Client: A phenylalanine on a strand near the target's C-terminus stands out at this site, just after two valines. The target is an antibiotic biosynthesis monooxygenase from an Acetobacteraceae bacterium, possibly a single domain of it: MAAKAKVTQTSAQRAHKAENKGKDAPKSLYAVITALPGHEAEVSKLLDGMAKNVRAEKGCVRYEIYTLASDPKVFHVEESYKNDKAFQAHVSQEYGKKFNEAIKPIVKDGAAEVVFLTNQK

My starting nanobody, numbered sequentially along the chain, is: QVQLQESGGGLVQAGGSLRLSCAASGGRISGLNMGWFRQAPGKEREFVAASTWAGGRTYYADSVRGRFTISRDNAKNTVYLEMNSLKPEDTAVYYCAAGWIPPRYLDVAPQYAFWGQGTQVTVSS

This is the structural model for those sequences.
Amino acid sequence: MAAKAKVTQTSAQRAHKAENKGKDAPKSLYAVITALPGHEAEVSKLLDGMAKNVRAEKGCVRYEIYTLASDPKVFHVEESYKNDKAFQAHVSQEYGKKFNEAIKPIVKDGAAEVVFLTNQK
Amino acid sequence: QVQLQESGGGLVQAGGSLRLSCAASGGRISGLNMGWFRQAPGKEREFVAASTWAGGRTYYADSVRGRFTISRDNAKNTVYLEMNSLKPEDTAVYYCAAGWIPPRYLDVAPQYAFWGQGTQVTVSS
């Protein structure tokens, strides 16, 4: 009898699902991408291409690219999506996967850092 | 879209061991920071362990340090949590999570983009 597994997963599934209900709110985040020395222009060009694709997504509210005023190697991207579903659709895109592979050899730690934000009322 | 599925939970006696697995599909775990969280009934979800992509570093909550080990197998697209010397207070639903979290937020559940559905671990006294 496999009743244990069924019973064990039910309350966990409910708790996880209840936590996810707050995901109807806008999904906001910032990403930080630090180009390795000499790769600033290439990262900038890759981000320009990424921005064109992301801004065309139906669920994209905001995609704005900056560098730190003090350091042009450090790219800061401000992003917002209509809700969690729109964000999940965004991260599923092939152009995003290609972007992540392309930046791997030319950015610090081989990846962006992403911090999620809560919109203030 | 990355999907995470935990397995390996169950009932174990205090002092025993379990190994949890978190299989990823729809995307590679390479490039992602991975974490384990747990939630006991009536309690907030708490950090257990994390494994970074860059540098291969591991981080543990004080309550599990020395007893639990997080590891990765990139070829199998899977993350593990080896749990030894289990105590009744380890009883919880264990969740695997993933994202692009900077190291300073690895213990902050809302910073993880992808979550599994959880697996129950019950440690009898």

Consultant: That phenylalanine is F116. Every structure and binding effect I describe is computed, not measured. The nanobody's CDR3 lies against target residues E113 to F116 and reaches Q88 and V91 on a helix, while CDR2 meets the target's loop residue D109. Each design is compared with the baseline, the best so far.

Client: Is A113K, in CDR3, tolerated without loss of affinity?

Consultant: No, predicted affinity falls sharply. The binder's A113 rests against target F116, and its backbone hydrogen-bonds to target Q88. With lysine, no reliable complex emerges. A long, charged side chain probably fits poorly where a methyl group sat.

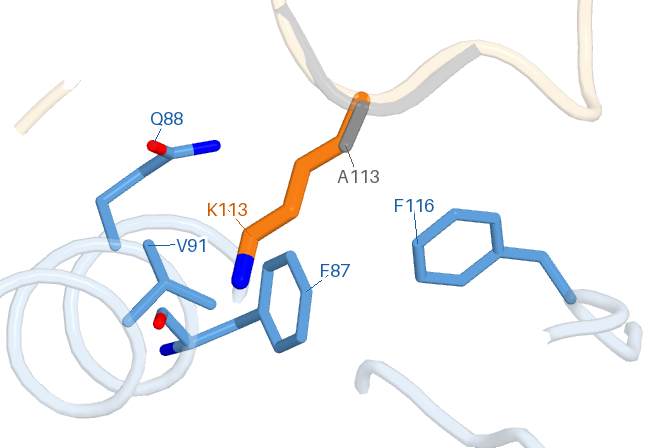
A113K on the earlier pose near target F87, Q88, V91 and F116, with the old side chain gray, the new one orange and the target blue. Here and below, any dashes link polar atoms that lie close in one sampled model; only those that persist from model to model count as bonds in the text.

Client: If W100F/Q111E in CDR3 were the only difference from the baseline, would binding remain the same?

Consultant: No, it is predicted to drop greatly, and the placement becomes uncertain. Binder W100 covers target V91 and V114 and shares a backbone hydrogen bond with V114. Binder Q111 lies against target V115 and F116, hydrogen-bonding to the latter's backbone. A smaller ring or a lost amide donor could each be responsible.

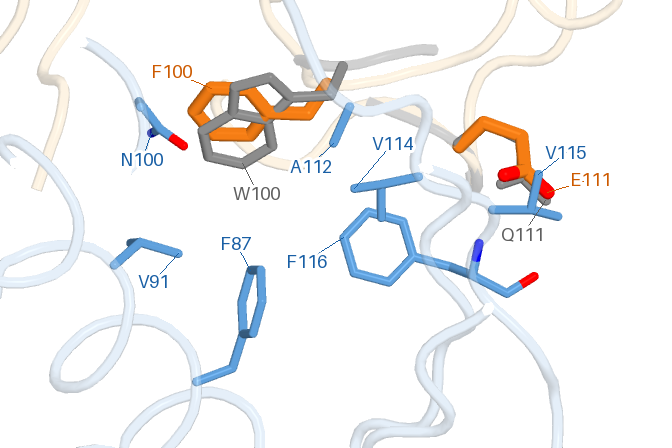
W100F/Q111E on the earlier pose, near target V91, V114, V115 and F116.

Client: What consequence does Y112R, also in CDR3, have for binding?

Consultant: Modelled binding becomes much weaker, with no dependable pose. The binder's tyrosine only grazes target F116, so its contacts do not explain this.

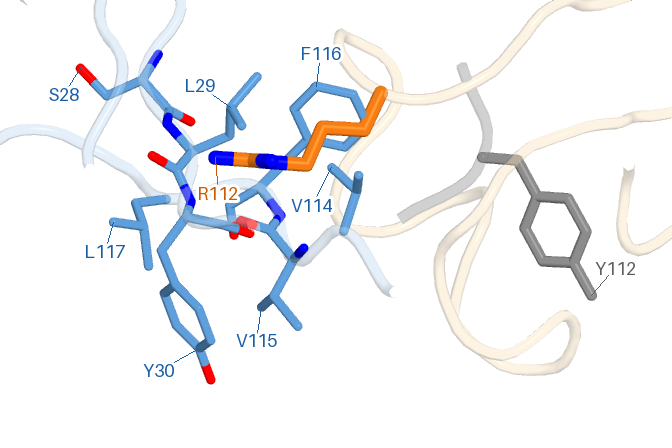
Y112R on the earlier pose, near target Y30, V115 and F116.

Client: Should I prioritize the CDR3 mutation P103Y?

Consultant: There is no particular reason to, since predicted binding is about unchanged. Tyrosine brushes target E113 just as proline does, although the pose shifts and binder W100 loses target V91. The position seems peripheral, and the baseline stays.

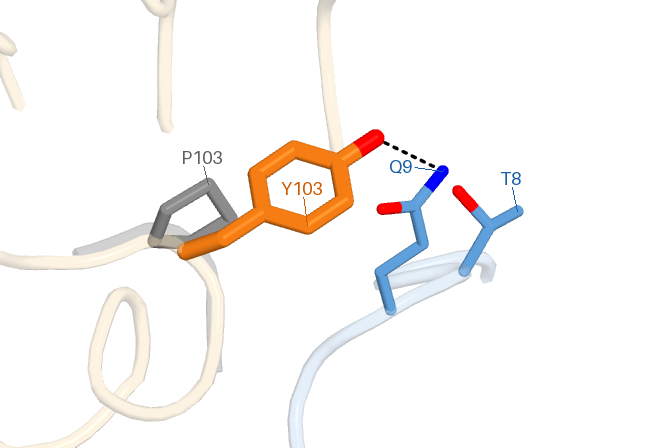
P103Y near target T8 and Q9, with the old binder laid onto the new pose.

Client: What is the net effect of Y105K/A113F in CDR3?

Consultant: A large predicted loss, leaving the complex unresolved. Binder Y105 gives up the ring that lay on target V115, and position 113 gains bulk beside target F116. Crowding would fit the A113K result too, but either mutation could be at fault.

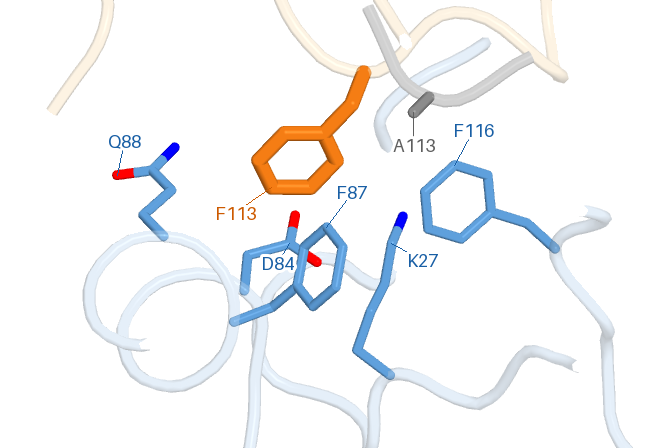
A113F near target F87, Q88 and F116.

Client: Does affinity hold up with W100M/F114A in CDR3?

Consultant: No, it is expected to fall steeply. Both of the binder's original rings touch target V91, and without them no convincing arrangement appears. Methionine and alanine presumably cover that hydrophobic surface less well, though their effects cannot be separated.

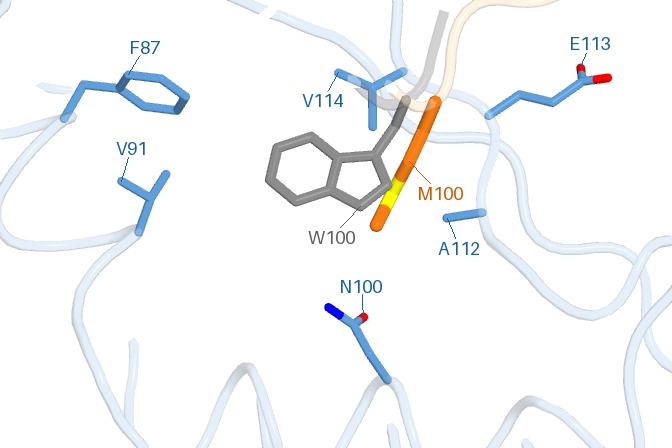
W100M near target F87, V91 and V114.

Client: Would binding stay the same with just W100N/P103G?

Consultant: No, it would decrease greatly in the prediction, with no settled pose. A small polar asparagine replaces the binder's tryptophan over target V91 and V114. Glycine may also loosen the loop, although the proline it replaces hardly touches target E113.

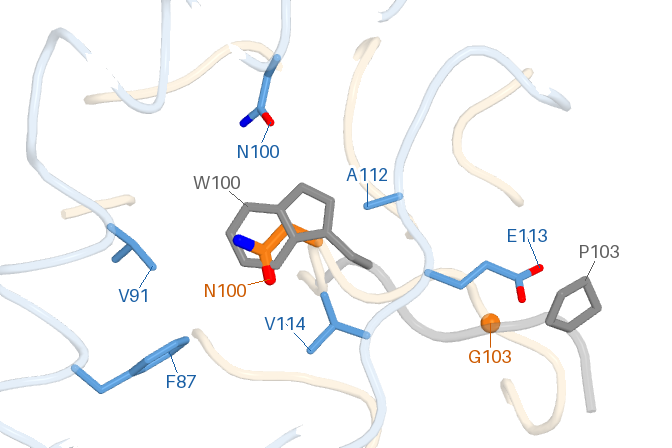
W100N/P103G on the earlier pose, near target V91, E113 and V114.

Client: What does P103Y/Q111Y do to binding?

Consultant: Predicted binding becomes far weaker, and the nanobody cannot be placed reliably. P103Y alone is about neutral, which points to Q111Y. Tyrosine probably cannot reproduce glutamine's fit against target V115 and its hydrogen bond to the F116 backbone.

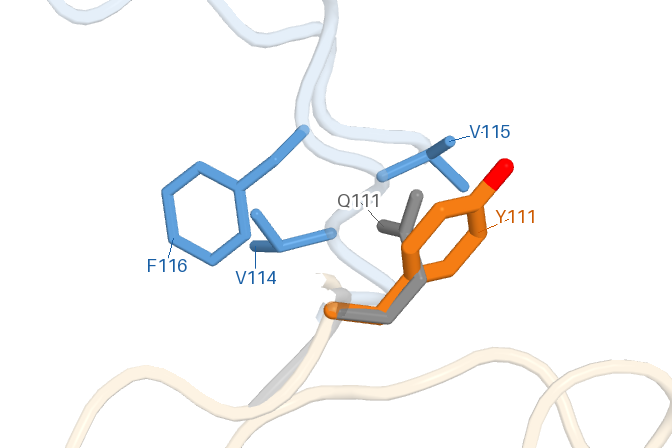
Q111Y on the earlier pose, near target V114, V115 and F116.

Client: Should A54M/Q111K be high on my list?

Consultant: No, computed binding falls heavily and no trustworthy pose remains. Methionine enlarges the CDR2 alanine that sits against target D109, while lysine replaces the amide bonded to the target's F116 backbone. Either could disturb the fit.

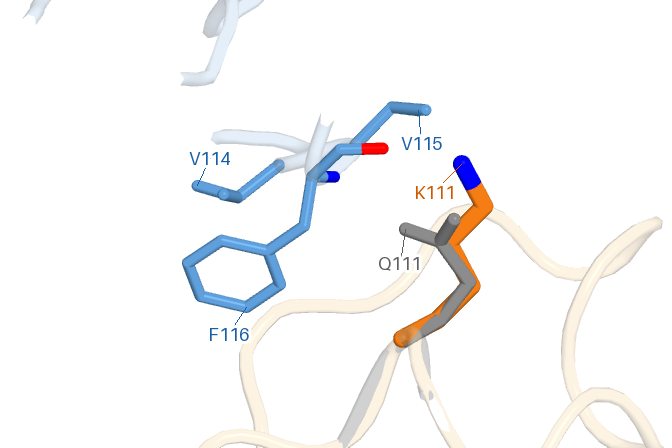
Q111K on the earlier pose, near target V114, V115 and F116.

Client: Where does A54Y/R104Y leave binding overall?

Consultant: At a large predicted loss, without a clear binding mode. The binder's CDR3 arginine hydrogen-bonds to target Y30, and tyrosine has a different reach and shape. A ring at binder position 54 may also crowd target D109.

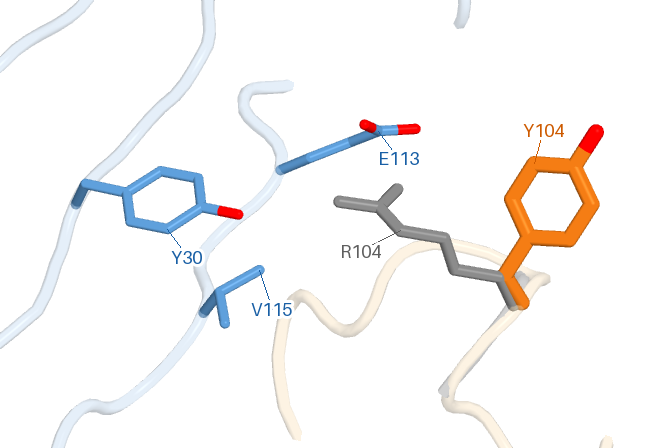
R104Y on the earlier pose, near target Y30, E113 and V115.

Client: Is A54V/P110N tolerated?

Consultant: No, predicted affinity is lower. The pose shifts, with the binder's valine still against target D109. In CDR3, P110 only skims target F116, and asparagine adds just faint contacts with target E19 and N20. Losing proline's rigidity might matter, but the contacts give no clear cause.

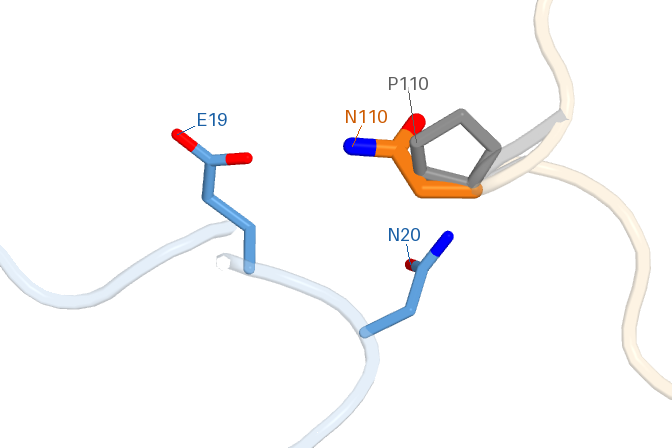
P110N near target E19 and N20, with the old binder laid onto the new pose.

Client: If Y112M were the sole difference, would binding be preserved?

Consultant: No, it is predicted to decrease greatly, with the pose in doubt. Both charged and hydrophobic replacements now lose, despite the tyrosine's slight contact with target F116. I infer that it may support the shape of the binder's CDR3.

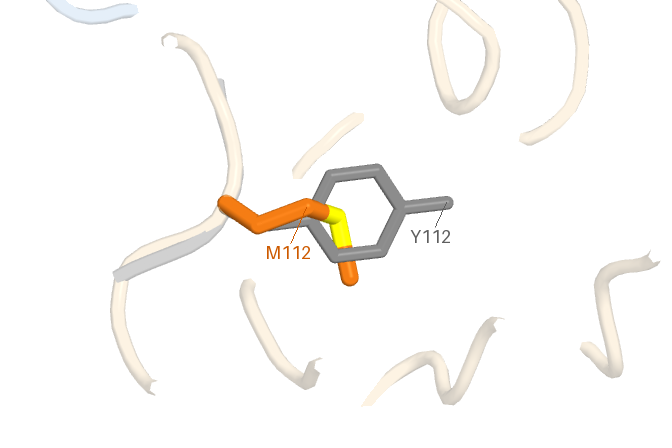
Y112M on the earlier pose, with no target residue close enough to draw.

Client: What follows from W53T/A113R?

Consultant: Much weaker modelled binding, and no credible complex. The binder's W53, in CDR2, only brushes target D109. Arginine is another large replacement for the alanine beside target F116, which fits limited room there, but the loss of W53 could contribute.

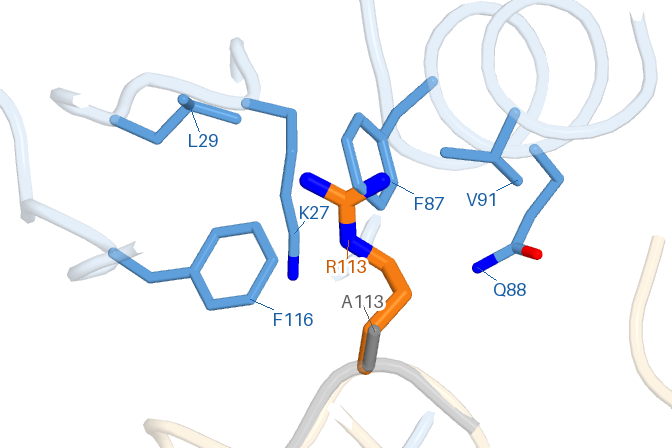
A113R on the earlier pose, near target F87, Q88, V91 and F116.

Client: Should I prioritize R28L/P103R?

Consultant: Yes, predicted binding rises, and this becomes the baseline. The pose shifts, yet binder position 28, in CDR1, has no consistent target contact before or after, and R103 loses proline's light touch on target E113. The contacts neither explain the gain nor single out a mutation.

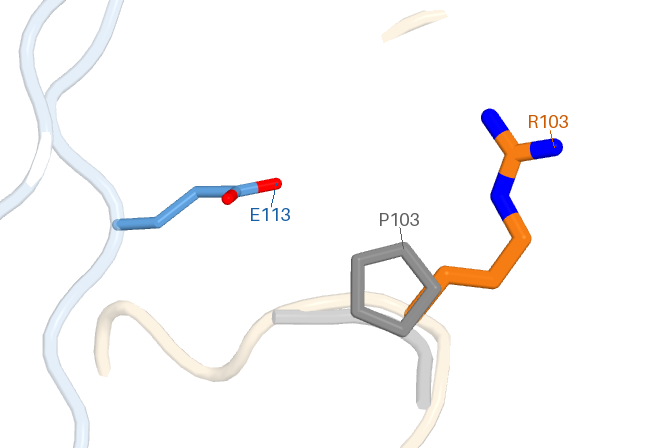
P103R near target E113.

Client: What is the net effect of adding I29F in CDR1?

Consultant: A predicted gain, so the baseline now carries it too. Neither isoleucine nor phenylalanine touches the target steadily, but the pose moves. The larger ring may act indirectly by settling the binder's loop.

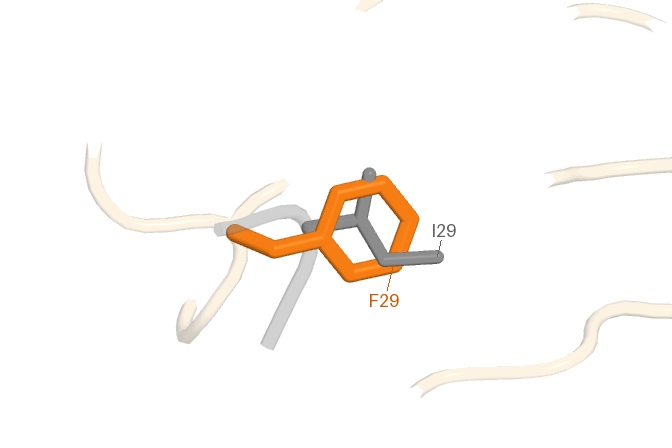
I29F, with no target residue close enough to draw.

Client: Can the baseline take P102S/P110K in CDR3 without losing affinity?

Consultant: No, predicted affinity drops substantially. Binder P102 nestles against target E113 and V115, whereas serine only grazes those two and V114. Lysine, like P110, skims target F116. The pose shifts and binder W100 loses target V91. Removing two prolines may slacken the loop as well as reduce packing.

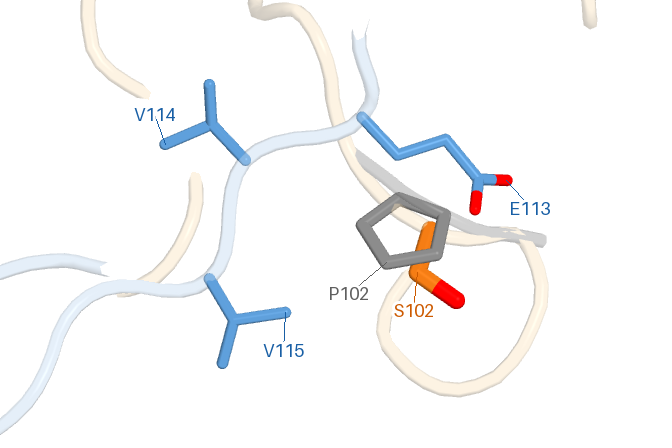
P102S near target E113, V114 and V115.

Client: Would binding remain the same with only P102T/Q111P added?

Consultant: No, a large decrease is expected, with no reliable placement. Threonine replaces the binder's ring against target E113 and V115, and proline has no side-chain donor for the target's F116 backbone. Both alter the hold on that strand, so I cannot blame just one.

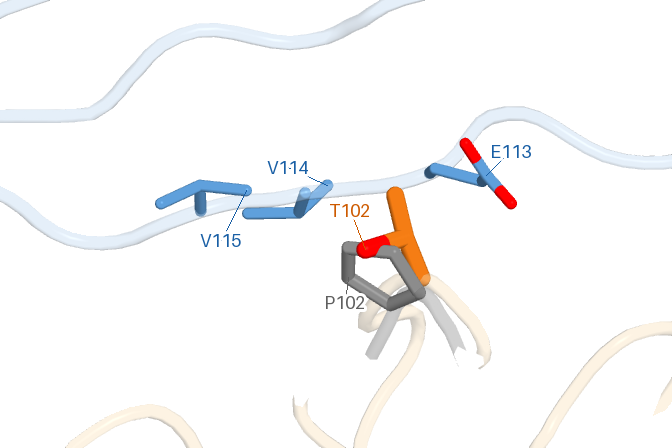
P102T on the earlier pose, near target E113, V114 and V115.

Client: What consequence does G26Y/I101T have?

Consultant: Predicted binding becomes stronger, and both mutations join the baseline. In CDR1, G26 hardly reaches target K97, whereas tyrosine lies against it and hydrogen-bonds to both K97 and target E94. In CDR3, threonine brushes target V114 as isoleucine did. The pose shifts, and binder W100 adds contact with target E113. The tyrosine plausibly helps, since its ring suits lysine's hydrocarbon stem and its hydroxyl suits charged neighbors, but it is never tested alone.

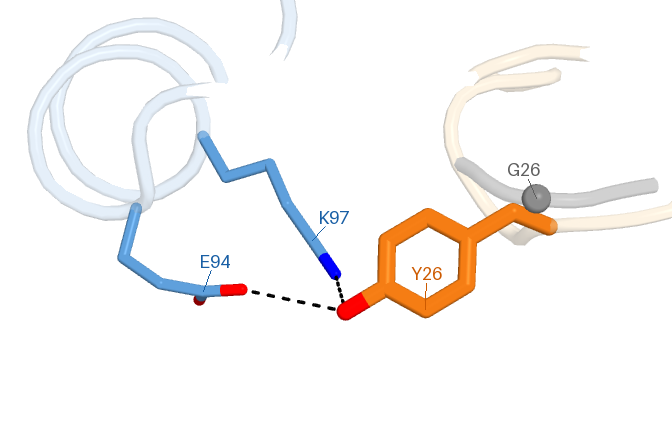
G26Y near target E94 and K97.

Client: Which design is best overall?

Consultant: The one carrying G26Y/R28L/I29F/I101T/P103R, with a confidently modelled interface and far better predicted binding than the start: QVQLQESGGGLVQAGGSLRLSCAASYGLFSGLNMGWFRQAPGKEREFVAASTWAGGRTYYADSVRGRFTISRDNAKNTVYLEMNSLKPEDTAVYYCAAGWTPRRYLDVAPQYAFWGQGTQVTVSS

In this complex, binder L28 also rests on target K97, binder S30 hydrogen-bonds to target K104, and binder A113 lies against target F87 as well as F116.

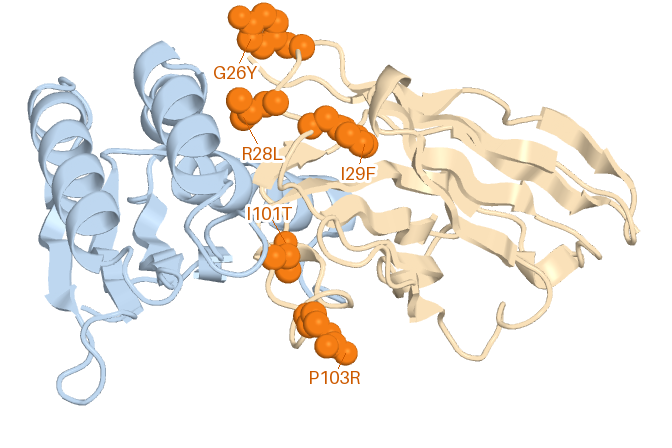
The whole final complex, with the target pale blue, the binder pale orange and the side chains that differ from the start as orange spheres.

Client: So what does this target want from a binder?

Consultant: The predictions favor a CDR3 fitted closely to the target's E113 to F116 strand and nearby V91. On the binder, that means aromatic W100 and F114 over the hydrophobic surface, P102 and Y105 against target V115, and hydrogen bonds from Q111 to the target's F116 backbone and from R104 to target Y30. Most of these are changed only in pairs, so their individual importance is inferred. The clearest single-mutation evidence supports keeping Y112 and the small A113.

They also favor building out the binder's CDR1, with Y26 and L28 at the target helix bearing K97 and an aromatic at 29. Binder position 103 accepts some variety. They disfavor enlarging the binder's A54 or A113, shrinking W100, replacing Q111, or removing the prolines at 102 and 110.